# Fitting a minibinder to a bacterial NYN domain

A tryptophan stands out on one helix of the target, a bacterial NYN domain-containing protein, in a site lined with leucines and tyrosines and edged by charged residues. Its partner here is a 65-residue minibinder. Every structure and binding effect described is computed, and none is measured.

Target sequence: MRFSDQERTALFIDGANLYAATRSLGFEIDYRKLLDFFEGKSNLLRAYYYSALLETEEYSPLKPLTDWLAYNGYALVTKPAKEFTDALGRRRIKGNMDIELAIDMLELASSLDHAVLFSGDSDFRRLVEAVQRKGVRVTVVSSIRTSPPMIADELRRQADQFIELSDIVQHFARRPQEPRARGEREDEP

Starting binder: QNRPPTEREQERLYQLNKELFKEIGMSEEEARRMLRDARSVDDFYYRLLDELQAYNARRLYGRYQ

Backbone model:
Amino acid sequence: MRFSDQERTALFIDGANLYAATRSLGFEIDYRKLLDFFEGKSNLLRAYYYSALLETEEYSPLKPLTDWLAYNGYALVTKPAKEFTDALGRRRIKGNMDIELAIDMLELASSLDHAVLFSGDSDFRRLVEAVQRKGVRVTVVSSIRTSPPMIADELRRQADQFIELSDIVQHFARRPQEPRARGEREDEP
Amino acid sequence: QNRPPTEREQERLYQLNKELFKEIGMSEEEARRMLRDARSVDDFYYRLLDELQAYNARRLYGRYQ
């Protein structure tokens, strides 16, 4: 993996896409360890996490979670989602965060040397090209090992670097809870 | 921080987040189980984030079809 602590770096995390990839690969992310991993390899300026908000008049149901994310170094970027009931009576939402992510990456490009995109969606190919034309190196983090593959070929080929998620998962996967039958606790952090 | 939340902490976290649990369709039983099984408060919130994403993924129209 090619990272430099001299490069002003930001993460752009498509929350729904990353979630789908981890479900397919069979692990959960420890988001504190994810942040630490990239902070250890780069001059990490910010990690942006993109998720549609539930359609409510107020944002208070999400406030404890968003406060916790902010305390832990993630800028949660959201928009109100439009909710509707489909013909089967199911509550559905319209929209995604692709435009919001793309606008942010383009607007921040003059302040970055390296953008790290957590998504395999082919819709981002033109965004990556545009950001590269602004002089920013782009790494894409996704997986070809999901069924079906989460990474689109054209996005992988456009990126300056592609990182297979399953190759780095050991650094930030949430570990299964271990049995306490052995009894001793570690006193050191 | 790196220990399971106490029963008192579990109750506080339940009350603090109960509106979100309702919004994402998580029953009281499911939410309290999540709190009992959490390895830490941080672990709880990271799992809650995943549950929000699961809820959004099931409801997103035209995405990941």

Each design makes one mutation in the reference, the best binder so far.

## Tyrosine 55 to tryptophan

Suppose you can afford only variants that improve binding. Does tyrosine 55 to tryptophan qualify? It doesn't; predicted binding goes down. Either ring, on the binder's third helix, rests against target Leu54. However, the pose shifts, and binder Leu49 loses target Leu65. The larger ring may fit only by disturbing its neighbours.

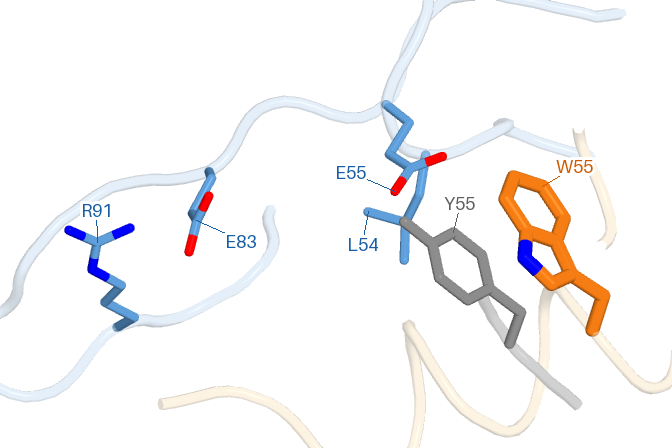
Tyrosine 55 (gray) to tryptophan (orange), with target Leu54, Glu55, Glu83 and Arg91 in blue. In every panel, a dashed line is a polar contact in that particular model; the text counts only contacts that most of the models share.

## Arginine 58 to tyrosine

Could arginine 58 to tyrosine boost affinity? No, it is predicted to reduce binding sharply. Binder Arg58, on the third helix, only grazes target Arg92, and the variant cannot be placed reliably, so the contacts leave this loss unexplained.

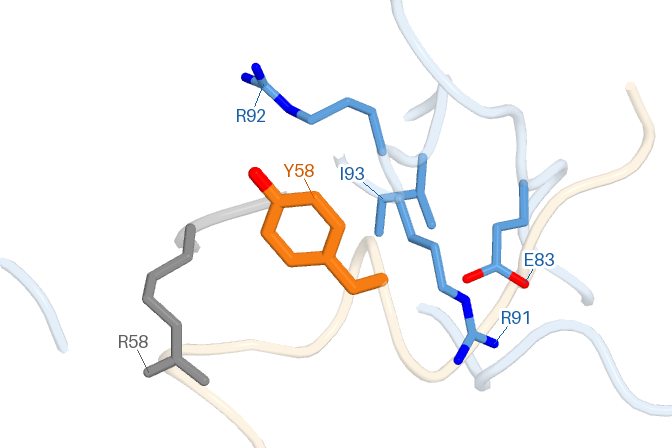
Arginine 58 to tyrosine, laid onto the reference pose, with target Glu83, Arg91, Arg92 and Ile93.

## Asparagine 17 to phenylalanine

Does asparagine 17 to phenylalanine make a stronger or weaker binder than the reference? Much stronger, by prediction. On the binder's first helix, asparagine hardly reaches target Pro64 and Leu65, whereas phenylalanine settles against both. A nonpolar ring probably covers this greasy patch better than a small amide. Binder Leu48 also replaces binder Leu49 against target Leu65. This design becomes the reference.

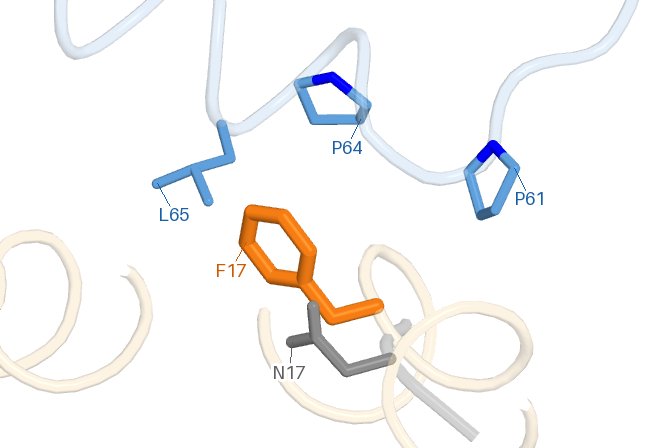
Asparagine 17 to phenylalanine, with target Pro61, Pro64 and Leu65.

## Alanine 38 to tryptophan

Is it true that alanine 38 to tryptophan would leave binding unaffected? No, modelled binding drops. This binder loop position has no lasting target contact, and tryptophan merely brushes target Gln177. The large ring presumably finds too little surface to bury itself against.

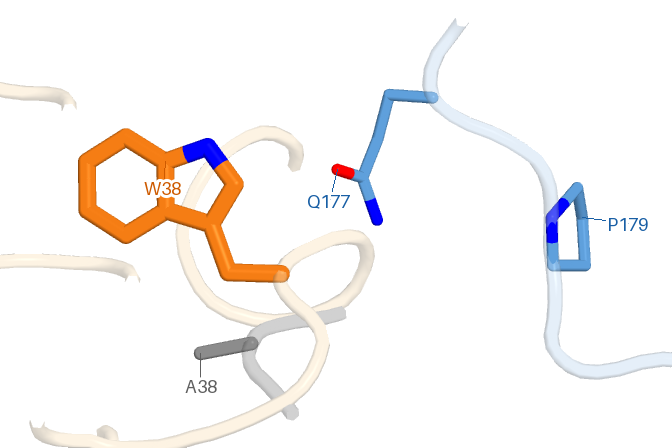
Alanine 38 to tryptophan, with target Gln177 and Pro179.

## Tyrosine 45 to leucine

On a budget reserved for improvements, does tyrosine 45 to leucine qualify? It doesn't; computed binding falls steeply. Both side chains reach from the third helix to target Leu65 and Trp68, but binder Tyr46 loses its hydrogen bond to the backbone of target Asn72, and binder Leu49 loses target Leu69. A broad ring may seat the helix against the tryptophan better than a branched chain does.

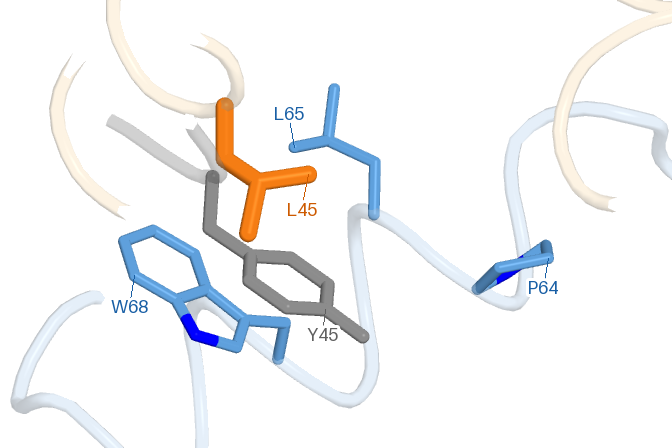
Tyrosine 45 to leucine, with target Pro64, Leu65 and Trp68.

## Tyrosine 46 to methionine

Could tyrosine 46 to methionine strengthen binding? No, a large reduction is expected. Methionine keeps the tyrosine's packing partners, target Tyr31, Arg32, Trp68, Leu69 and Tyr74. Yet the hydrogen bond to the backbone of target Asn72 disappears and the binder moves, suggesting that this pocket prefers a rigid ring tipped with a hydroxyl.

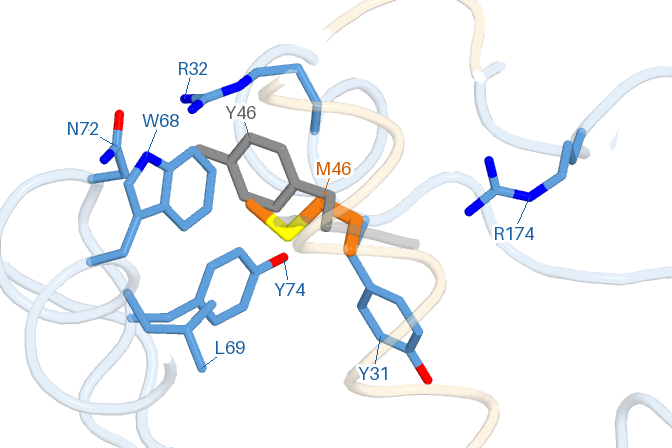
Tyrosine 46 to methionine, with target Tyr31, Arg32, Trp68, Leu69, Asn72 and Tyr74.

## Arginine 59 to tryptophan

Is the binder stronger or weaker with arginine 59 to tryptophan? Weaker, in the prediction. At the end of the third helix, arginine forms a salt bridge with target Glu83 and lies against target Ile93. Tryptophan holds no steady contact, and losing the charge pair probably contributes to the decline.

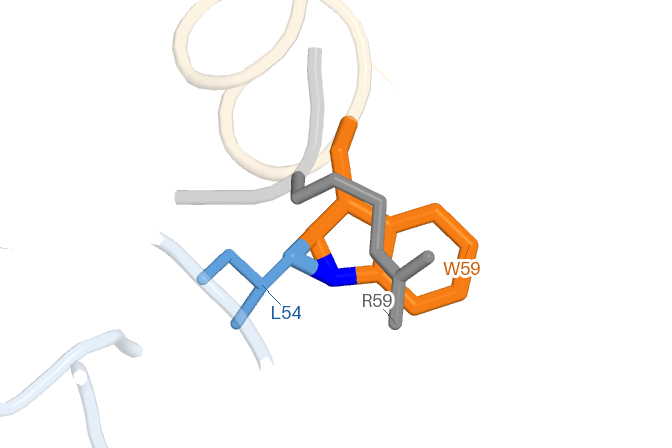
Arginine 59 to tryptophan, with the reference laid onto the new pose and target Leu54 drawn.

## Tyrosine 64 to leucine

Would tyrosine 64 to leucine leave binding unchanged? No, predicted binding falls. In the reference, this tyrosine in the binder's tail leans on target Arg90, while leucine only skims target Ala20. The shorter side chain seems less able to anchor the tail.

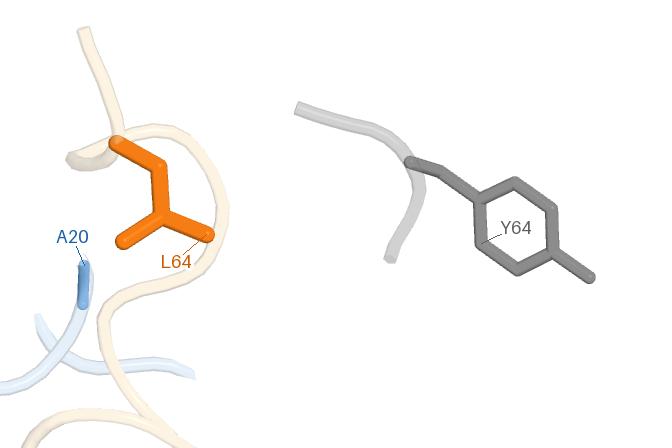
Tyrosine 64 to leucine, with the reference laid onto the new pose and target Ala20 drawn.

## Alanine 57 to phenylalanine

If only improvements are worth paying for, does alanine 57 to phenylalanine qualify? It does; computed binding goes up. Alanine, on the third helix, touches target Tyr19, and phenylalanine extends that contact to target Ala20, plausibly burying more nonpolar surface. Binder Leu60 and Tyr64 also gain hydrogen bonds to target Arg92 and Asn17, respectively. The reference now carries both Phe17 and Phe57.

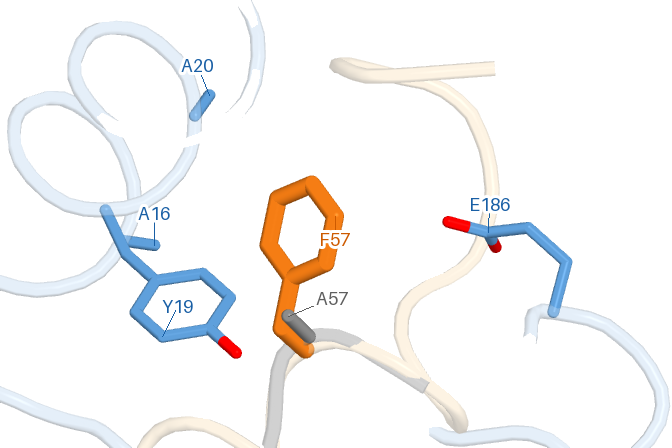
Alanine 57 to phenylalanine, with target Ala16, Tyr19, Ala20 and Glu186.

## Aspartate 50 to glycine

Could aspartate 50 to glycine raise affinity? No, it is expected to lower it. The aspartate sits near target Glu28, so removing its like charge looks attractive. But glycine scarcely meets target Tyr31, the pose changes, and binder Arg59 loses backbone hydrogen bonds with target Arg92 and Ile93. Glycine's flexibility may unsettle the third helix enough to outweigh any relief.

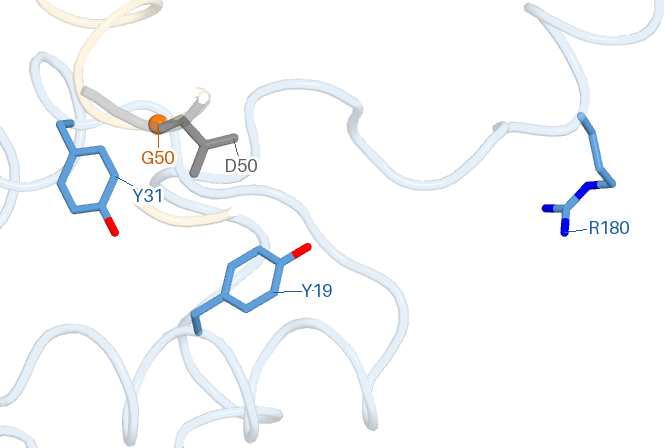
Aspartate 50 to glycine, with target Tyr19, Tyr31 and Arg180.

## Glutamine 53 to methionine

Does glutamine 53 to methionine give a stronger or weaker binder? Neither; it is predicted to be about on par. From the third helix, glutamine touches target Gly15 and Tyr19 and hydrogen-bonds to target Tyr49 and Ser51. Methionine, in a shifted pose, nestles among target Tyr31, Tyr49 and Leu76. Nonpolar packing apparently offsets the lost bonds, and the reference keeps Gln53.

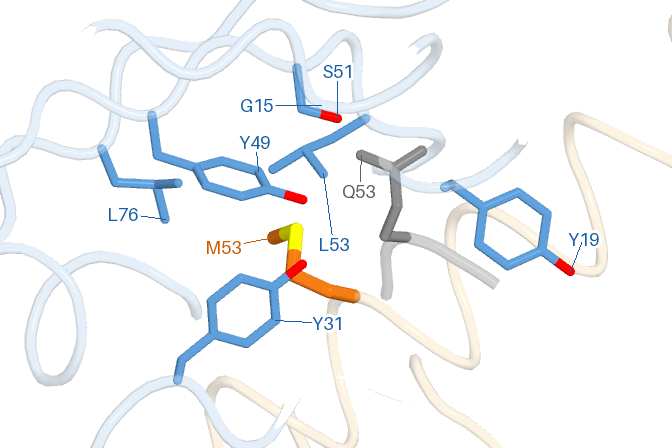
Glutamine 53 to methionine, with target Gly15, Tyr19, Tyr31, Tyr49, Ser51 and Leu76.

## Glutamate 19 to aspartate

Is it true that glutamate 19 to aspartate would leave binding unaffected? Yes, modelled binding is essentially the same. This first-helix position keeps its charge and trades a glancing touch on target Pro61 for contact with target Tyr59. The mutation is not carried forward.

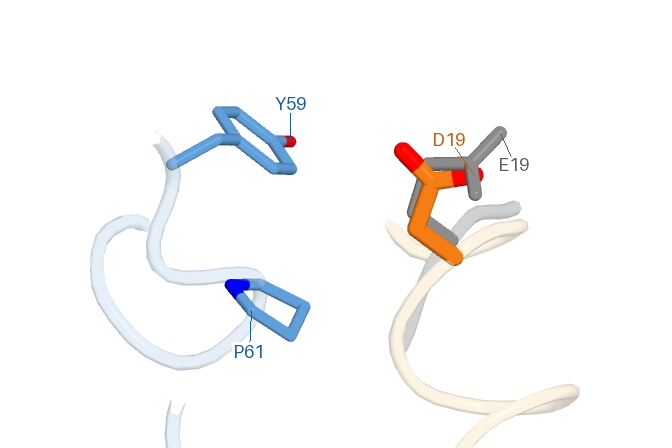
Glutamate 19 to aspartate, with target Tyr59 and Pro61.

## Serine 27 to threonine

Does serine 27 to threonine earn a place in a budget for improvements? It doesn't; predicted binding is flat. Neither side chain in this binder loop steadily engages the target, which probably explains why an extra methyl group matters so little. The reference stands.

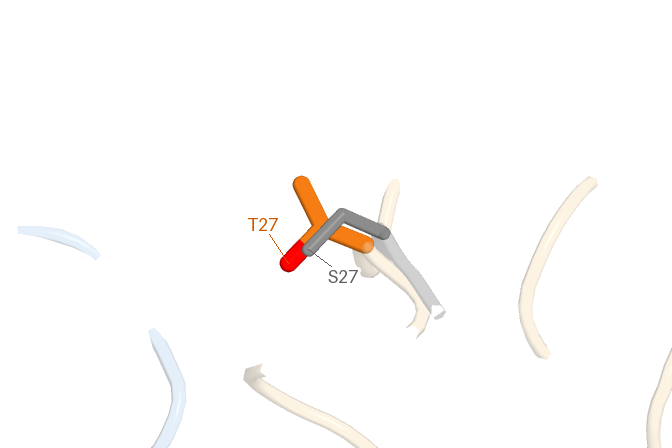
Serine 27 to threonine, with no target residue near enough to draw.

## Leucine 49 to glutamine

Could leucine 49 to glutamine tighten binding? No, computed binding is far weaker. The third-helix leucine sits among target Tyr31, Tyr49, Leu69 and Leu76; glutamine retains only Leu69 as the binder shifts. A polar amide is likely a poor match for this hydrophobic pocket.

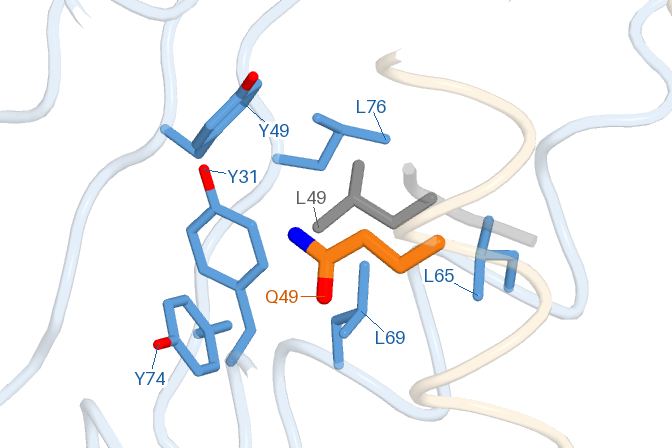
Leucine 49 to glutamine, with target Tyr31, Tyr49, Leu65, Leu69, Tyr74 and Leu76.

## Tyrosine 64 to serine

Is the design with tyrosine 64 to serine stronger or weaker than the reference? Weaker, as modelled. The tyrosine now lies across target Ala16, Asn17 and Ala20 and hydrogen-bonds to that asparagine. Serine makes no lasting contact, the pose moves, and binder Tyr61 loses target Phe84. As with leucine, the ring's reach appears to be missed.

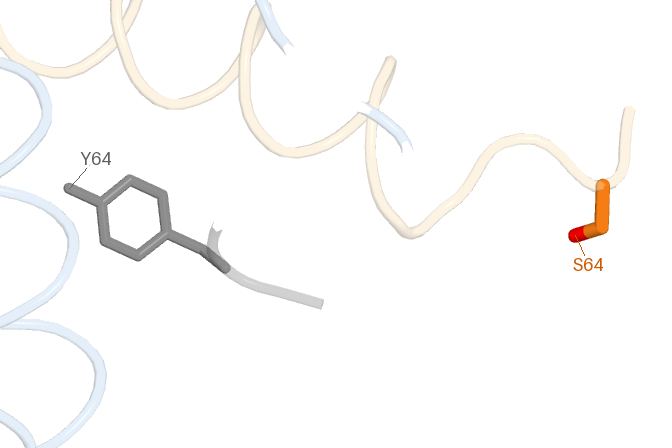
Tyrosine 64 to serine, with the reference laid onto the new pose and no target residue near enough to draw.

## What this target wants

The best design combines asparagine 17 to phenylalanine with alanine 57 to phenylalanine. It is predicted to bind far better than the start, with a confidently modelled interface.

Final binder: QNRPPTEREQERLYQLFKELFKEIGMSEEEARRMLRDARSVDDFYYRLLDELQAYNFRRLYGRYQ

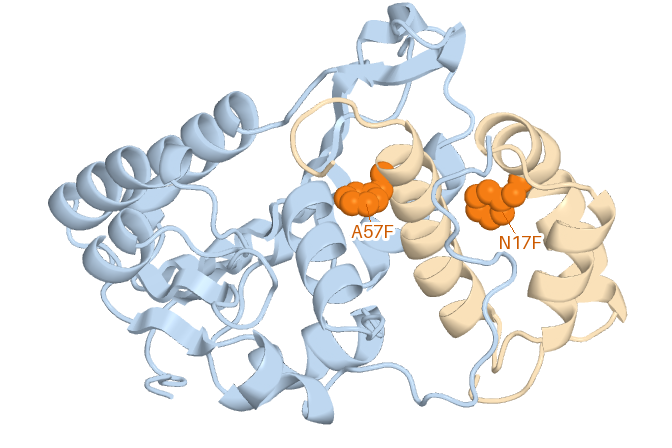
The final complex, with the target pale blue, the binder pale orange and the mutated side chains as orange spheres.

The predictions favor phenylalanine at binder position 17, against target Pro64 and Leu65, and at 57, against target Tyr19 and Ala20. At the centre, they favor binder Tyr45 and Tyr46 around target Trp68, with binder Leu49 in the neighbouring hydrophobic pocket. Toward the tail, they favor binder Arg59 opposite target Glu83 and binder Tyr64 beside target Asn17. Binder position 53 accepts glutamine or methionine, while 19 and 27 tolerate conservative swaps.

They argue against glycine at binder position 50, a polar amide at 49, and removing the rings at 45, 46 or 64. They also disfavor tryptophan at 38, 55 or 59 and tyrosine at 58. An added ring seems to pay where a small side chain already faces nonpolar target surface.